Substitutions in a minibinder against a virulence RhuM family protein

A phenylalanine on a strand of the target, a bacterial virulence RhuM family protein, lies against the first helix of a 66-residue, two-helix minibinder. Around it, the site combines hydrophobic side chains on strands and helices with glutamates in loops.

Target sequence: MENLIEIYQGNDGQTQIEVKFENETTWLTNSQLVELFKSSKANISEHIKNIFESEELDKVSTVRDFRTVQMEGKRAVERDRVHYNLDVIIAES

Starting binder sequence: NNLSKRQRRILRREKRRLKRNIRRFKRAIKRLEKDGSKKAKRKIRKYKRKIDGLNKLYDVFEKQLQ

Predicted complex (target, then binder):
Amino acid sequence: MENLIEIYQGNDGQTQIEVKFENETTWLTNSQLVELFKSSKANISEHIKNIFESEELDKVSTVRDFRTVQMEGKRAVERDRVHYNLDVIIAES
Amino acid sequence: NNLSKRQRRILRREKRRLKRNIRRFKRAIKRLEKDGSKKAKRKIRKYKRKIDGLNKLYDVFEKQLQ
Repeated sequence: MENLIEIYQGNDGQTQIEVKFENETTWLTNSQLVELFKSSKANISEHIKNIFESEELDKVSTVRDFRTVQMEGKRAVERDRVHYNLDVIIAES
Repeated sequence: NNLSKRQRRILRREKRRLKRNIRRFKRAIKRLEKDGSKKAKRKIRKYKRKIDGLNKLYDVFEKQLQ
């Protein structure tokens, strides 16, 4: 309802990805990119590192921290998590 | 689905960006296929994986708009 939606993937059953809406774009965490692309944390981290080392994108407009609710056991806990917008996702390197 | 008008507008724009970039990567693959080198083949595999992920995200956004 607020800035968050649940997103489902059909191929492998029930993959849910929460997406944040802010500043007229969508934002995903590293973990959500790993799940979406069925990749590894190392591969996603390498991709992000290469994009910013090449100065292909401006960090200020493409990387943000958002308060995220996650379950730690049976408790809902709020933590700041780094999020990346679509520019990072579609970047070439 | 409970998307606002603003959220729907953003998703439609992001879907267009995804499709445009999928086409861009497909064209890049076509150019690399002429090369045949090991470096070109590695880039082709990298771009194909990228396209797969972008298609998944496109489908996710499309499903939310239905």

All structures here are computer models, and all effects on binding are predicted from them rather than measured. Each design modifies the running best, initially the starting binder, and its substitutions carry forward only where stated. Target residues are labelled as such; all others belong to the binder.

1. For the Lys46→Thr, Tyr47→Trp variant, the predicted strength of binding persists. On the second helix, Lys46 hydrogen-bonds to the backbone of target Ser93, while Tyr47 rests against and hydrogen-bonds to target Glu92. Neither replacement keeps a stable contact, suggesting that these interactions with the end of the target chain are dispensable here.

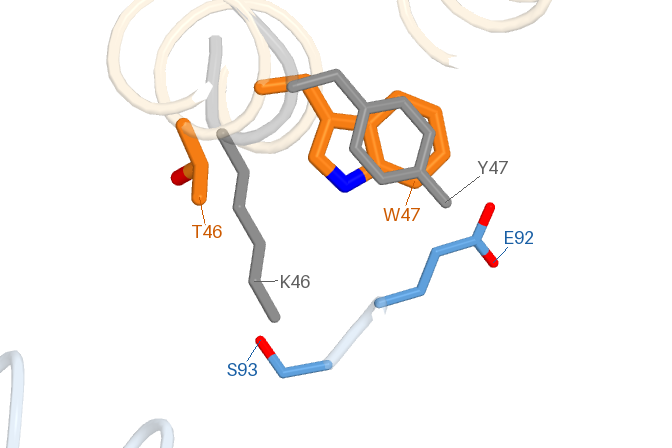
Lys46→Thr and Tyr47→Trp near target Glu92 and Ser93, with old side chains gray, new ones orange and target residues blue. Only one of the repeated predictions is pictured each time, with dashes for its possible hydrogen bonds; some don't hold up in repeat predictions, and the text doesn't count them.

2. The Phe61→His variant's predicted affinity probably stays level with the running best. The second-helix phenylalanine lies against target Ile7 and Thr26, whereas the more polar histidine only grazes the threonine. Some contacts elsewhere also lapse, including the hydrogen bond from Lys50 to target His47, so neither this bond nor the phenyl ring appears essential.

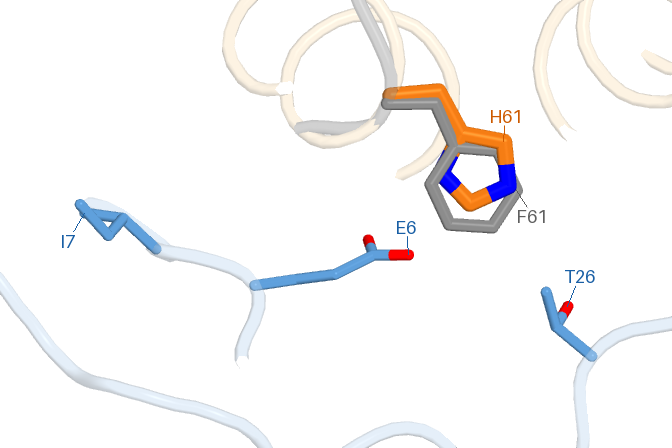
Phe61→His beside target Glu6, Ile7 and Thr26.

3. By the model's reckoning, the Arg13→Lys variant is as good a binder as the running best. Lysine preserves this first-helix position's hydrogen bond to the backbone of target Glu24 but gives up the salt bridge to its side chain, which apparently contributes little.

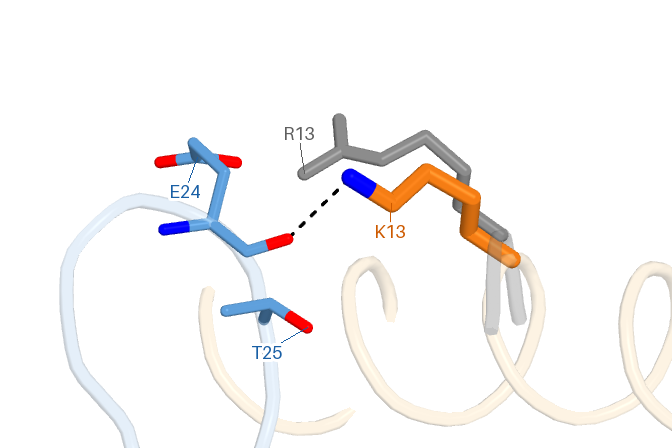
Arg13→Lys beside target Glu24 and Thr25.

4. For the Lys50→Val, Phe61→Glu variant, the predicted strength of binding shrinks. Lys50 reaches from the second helix to hydrogen-bond with target His47 and the backbone of target Ile89 and Ala91; valine merely rests against the isoleucine. Glu61 exchanges contact with target Ile7 and Thr26 for target Phe21. Losing the lysine's bonds or placing a charge on hydrophobic surface could each be responsible.

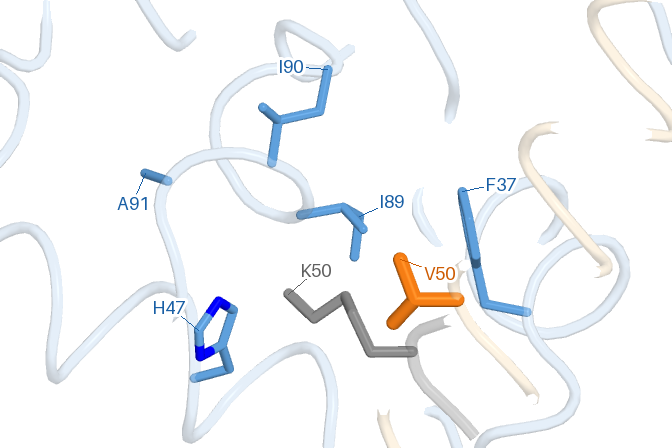
Lys50→Val among target Phe37, His47, Ile89 and Ala91.

5. The Leu57→Asp, Lys63→Leu variant's predicted affinity sinks far below the running best. On the second helix, Leu57 nestles against target Leu36 and Ile89, while Lys63 has no lasting partner. The variant cannot be placed reliably on the target. A carboxylate facing that hydrophobic patch is the likelier cause, although the substitutions are not tested separately.

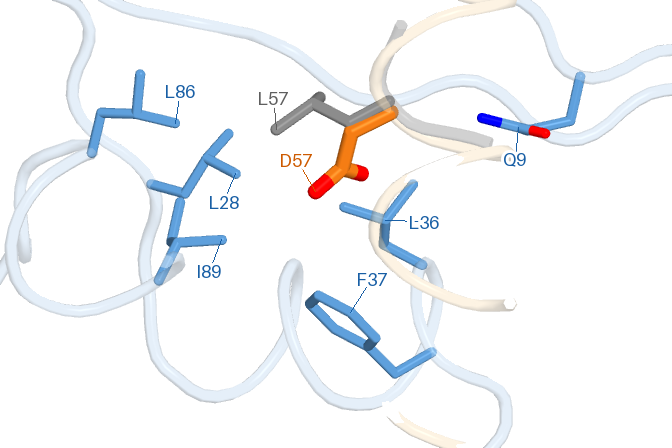
Leu57→Asp, laid onto the earlier design's pose, near target Leu28, Leu36, Phe37 and Ile89.

6. By the model's reckoning, the Asn21→Gln variant binds as well as the running best. Either amide at this first-helix position lies against target Ile90. Leu54 gains contact with target Phe37, while Arg13 and Lys50 lose some polar interactions, so the extra methylene seems to bring no net benefit.

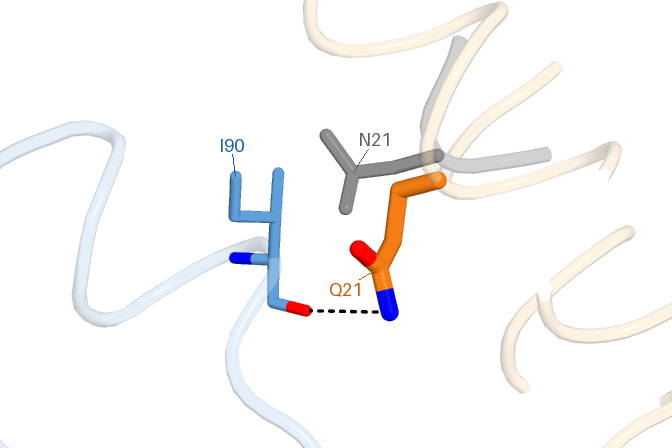
Asn21→Gln beside target Ile90.

7. For the Lys46→Trp, Gln64→Phe variant, the predicted strength of binding grows. Trp46 keeps the hydrogen bond to the backbone of target Ser93 and adds packing against target Phe37 and His47. Near the end of the second helix, Phe64 retains target Ile5 and reaches target Val19, giving up contact with target Ile7 and a bond to the backbone of target Glu6. Both rings plausibly bury more hydrophobic surface, though their shares are unknown. Both substitutions carry forward.

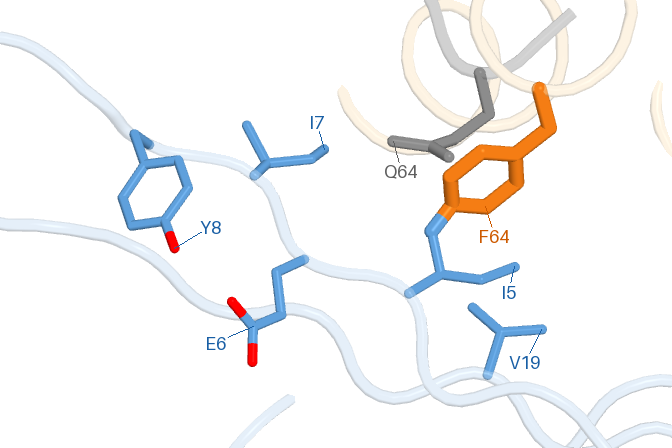
Gln64→Phe near target Ile5, Glu6, Ile7 and Val19.

8. The Arg9→Val, Glu14→Tyr variant's predicted affinity probably sinks below the running best. On the first helix, valine removes Arg9's salt bridge to target Glu24. Tyr14 still meets target Thr25 and Leu86 and bonds to the backbone of target Glu24, but lacks the glutamate's hydrogen bonds to target Thr26. Neighbouring Ile10 and Leu18 also lose packing, so the bulky ring may unsettle this helix, although valine could contribute.

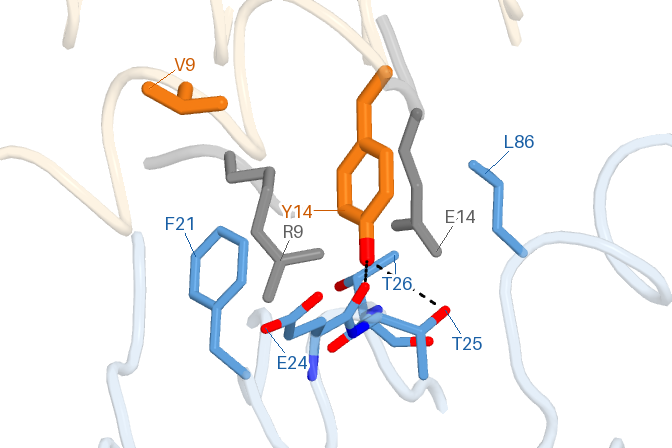
Glu14→Tyr and Arg9→Val near target Glu24, Thr25, Thr26 and Leu86.

9. By the model's reckoning, the Arg9→Pro, Leu54→Val variant is a weaker binder than the running best. Proline forfeits the salt bridge to target Glu24 and, lacking a backbone amide hydrogen, may distort the first helix. On the second, Leu54 presses against target Phe37, whereas the shorter valine only brushes it and target Ile89. Either change could account for the decline.

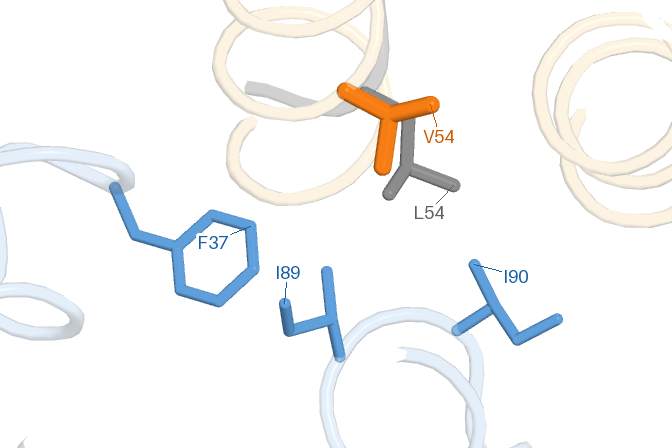
Leu54→Val near target Phe37, Ile89 and Ile90.

10. For the Asn21→Ala variant, the predicted strength of binding grows. Alanine keeps the contact with target Ile90, and elsewhere Trp46 gains a hydrogen bond to target His47 and Lys63 a salt bridge to target Glu6. Alanine favors helices and, unlike asparagine or glutamine, brings no polar amide to the isoleucine, which may explain the gain. The substitution carries forward.

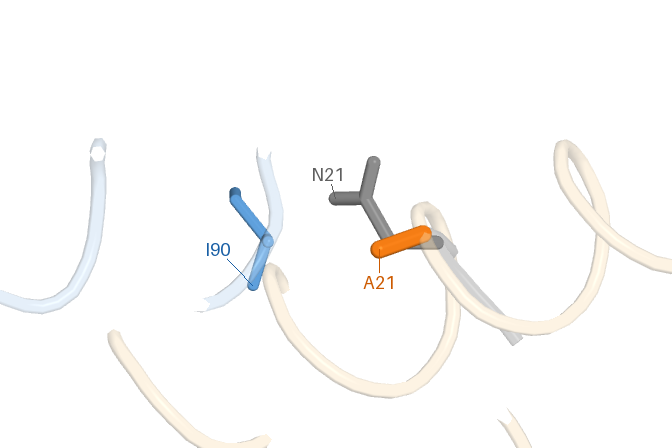
Asn21→Ala beside target Ile90.

11. The Ala21→Leu, Lys50→Met variant's predicted affinity falls far below the running best. No dependable bound arrangement emerges, so any explanation rests on the previous contacts. Methionine cannot reproduce the lysine's hydrogen bonds to the backbone of target Ile89 and Ala91. Branched leucine might also fit poorly against target Ile90, though the earlier tolerance of glutamine argues against size alone.

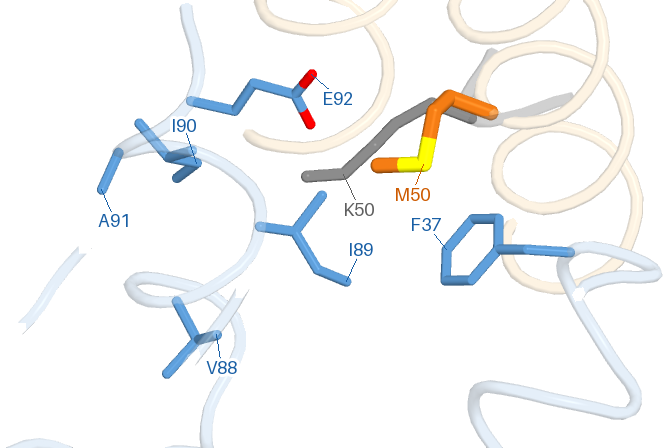
Lys50→Met near target Phe37, Ile89, Ile90 and Ala91.

12. By the model's reckoning, the Arg13→Lys, Arg31→Asn variant is as good a binder as the running best. Position 13 trades its hydrogen bond to the backbone of target Glu24 for a glancing contact. Farther along the first helix, position 31 loses a marginal contact with target Glu92. Both arginines appear peripheral.

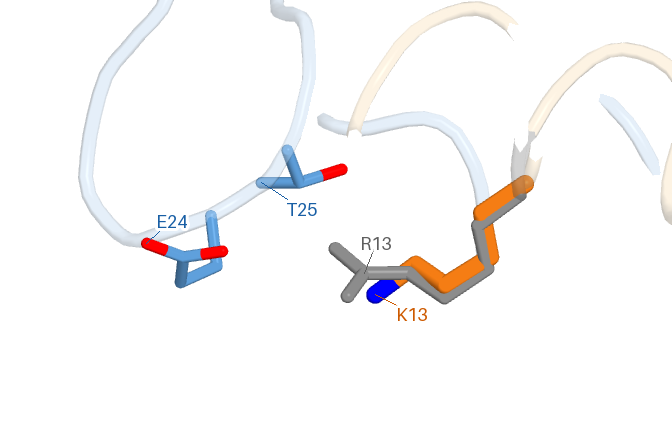
Arg13→Lys near target Glu24 and Thr25.

13. For the Glu14→Asn, Arg17→Lys variant, the predicted strength of binding persists. Lys17, on the first helix, reproduces the arginine's packing against target Leu86 and its salt bridge to target Asp87. Asn14 also touches target Leu86 but loses the hydrogen bonds to target Thr25 and Thr26. The contacts do not explain why this loss is tolerated.

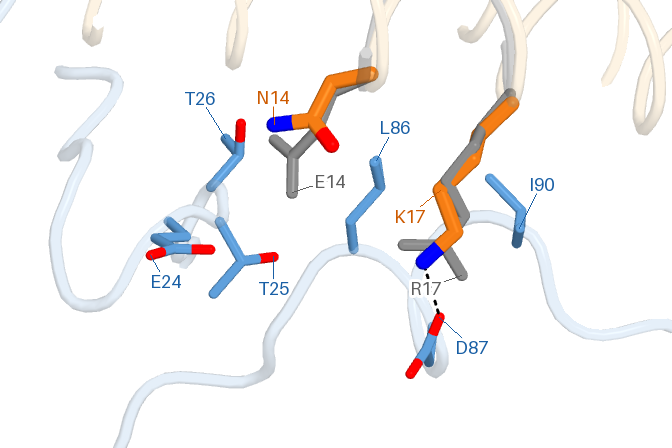
Glu14→Asn and Arg17→Lys near target Thr25, Thr26, Leu86 and Asp87.

14. The Arg6→Thr, Arg9→Leu variant's predicted affinity probably stays level with the running best. Both arginines, early in the first helix, form salt bridges to target Glu24, and neither replacement holds a contact. Ion pairs on a loop compete with water, which may be why these seem expendable.

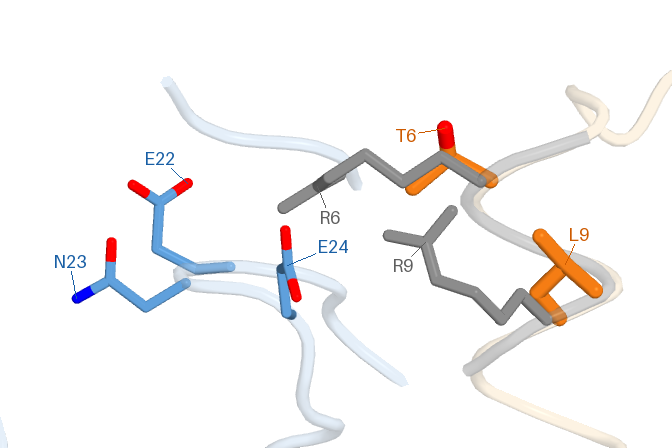
Arg6→Thr and Arg9→Leu near target Glu22, Asn23 and Glu24.

15. By the model's reckoning, the Ile10→Ser, Phe61→Leu variant is a stronger binder than the running best. Ile10 lies against target Phe21, Glu24 and Thr25, of which serine retains only the glutamate. Leu61 loses the phenylalanine's contact with target Val19 and just skims target Thr26. Meanwhile Glu14 reaches target Phe21 and Leu57 reaches target Val19. Smaller side chains may let their neighbours settle closer, but neither substitution can be credited alone. Both carry forward.

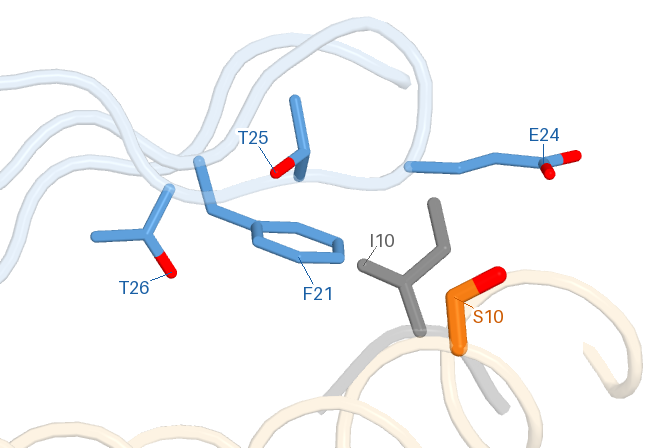
Ile10→Ser near target Phe21, Glu24, Thr25 and Thr26.

16. For the Gly53→Tyr variant, the predicted strength of binding shrinks sharply. The second-helix glycine lightly touches target Leu36 and Phe37, while tyrosine engages both, along with target Leu28 and Ile89. However, Trp46 and Tyr47 lose their hydrogen bonds to target Ser93 and Glu92. The ring may act as a wedge where the helix needs to approach closely.

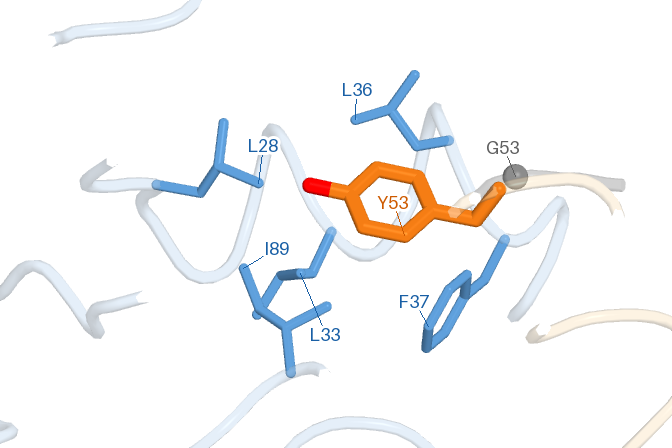
Gly53→Tyr among target Leu28, Leu36, Phe37 and Ile89.

17. The Leu11→Ile, Gly53→Leu variant's predicted affinity sinks far below the running best. On the first helix, Ile11 preserves the contact with target Phe21. Leu53 presses into target Leu36, Phe37 and Ile89, while Leu54 loses target Phe37 and Trp46 its bond to target Ser93. Given design 16, crowding at position 53 is the likelier cause.

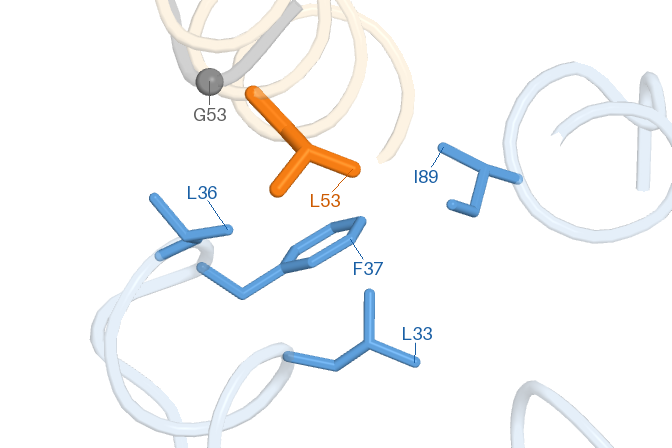
Gly53→Leu among target Leu33, Leu36, Phe37 and Ile89.

18. By the model's reckoning, the Arg6→Ser, Arg17→Met variant binds as well as the running best. Ser6 replaces the salt bridge to target Glu24 with a hydrogen bond. Met17 gives up the salt bridge to target Asp87 but keeps target Leu86 and adds target Ile90, so hydrophobic contact may compensate for the missing charge.

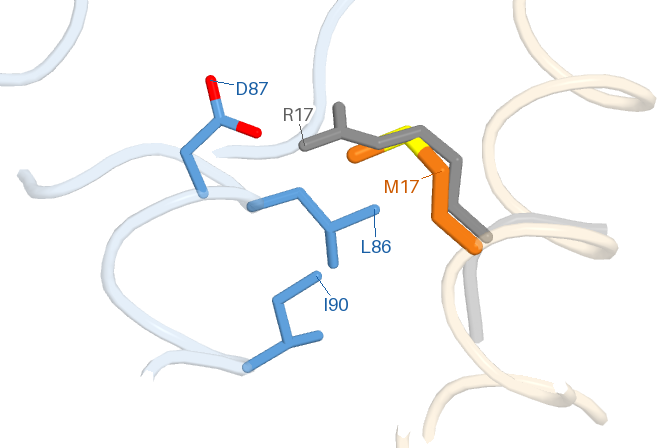
Arg17→Met near target Leu86, Asp87 and Ile90.

19. For the Glu14→Asp, Leu61→Phe variant, the predicted strength of binding shrinks. The shorter aspartate keeps target Leu86 but loses target Phe21 and the hydrogen bonds to target Thr25 and Thr26. Phe61 restores fuller contact with target Thr26, reversing part of design 15. Since asparagine sheds the same bonds without a net penalty in design 13, the cost may lie in an unsatisfied charge or in the returning ring.

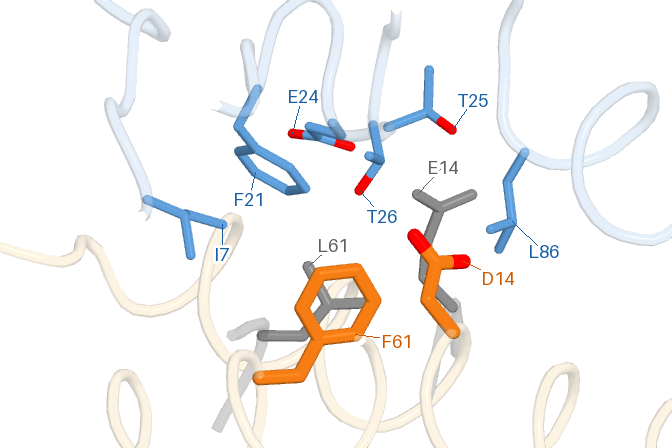
Glu14→Asp and Leu61→Phe near target Phe21, Thr25, Thr26 and Leu86.

Design 15 is the overall best and is predicted to bind far better than the starting binder, with a confidently modelled interface. It carries Ile10→Ser, Asn21→Ala, Lys46→Trp, Phe61→Leu and Gln64→Phe.

Final binder sequence: NNLSKRQRRSLRREKRRLKRAIRRFKRAIKRLEKDGSKKAKRKIRWYKRKIDGLNKLYDVLEKFLQ

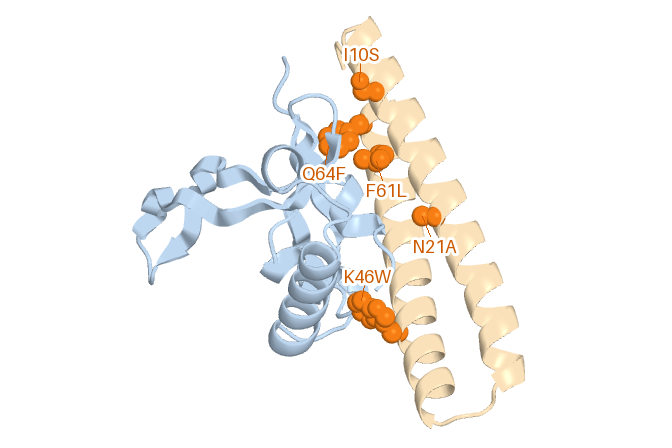
The final complex, with the target pale blue, the binder pale orange and the side chains that differ from the start as orange spheres.

Against this target, the predictions favor a closely seated second helix with a largely hydrophobic face. Aromatic residues at 46 and 64, favored as a pair, cover target Phe37 and His47 at one end and the strands around target Ile5 and Phe21 at the other. Between them, Leu54 meets target Phe37, Leu57 meets target Val19 and Ile89, and Lys50 donates hydrogen bonds to the target backbone, while Gly53 appears to leave necessary room. On the first helix, the predictions favor alanine at 21 against target Ile90 and retain leucines at 11 and 18 against target Phe21 and Leu86. Glutamate at 14 suits target Thr25 and Thr26, though asparagine is tolerated alongside Lys17. The smaller Ser10 and Leu61 are favored together, and the salt bridges to target Glu24 and Asp87 appear replaceable.

The clearest thing to avoid is bulk at 53, even when it adds contacts. On the evidence of paired substitutions, the predictions also disfavor acidic residues at 57 or 61, nonpolar replacements for Lys50, tyrosine or aspartate at 14, and proline at 9 combined with a shortened side chain at 54.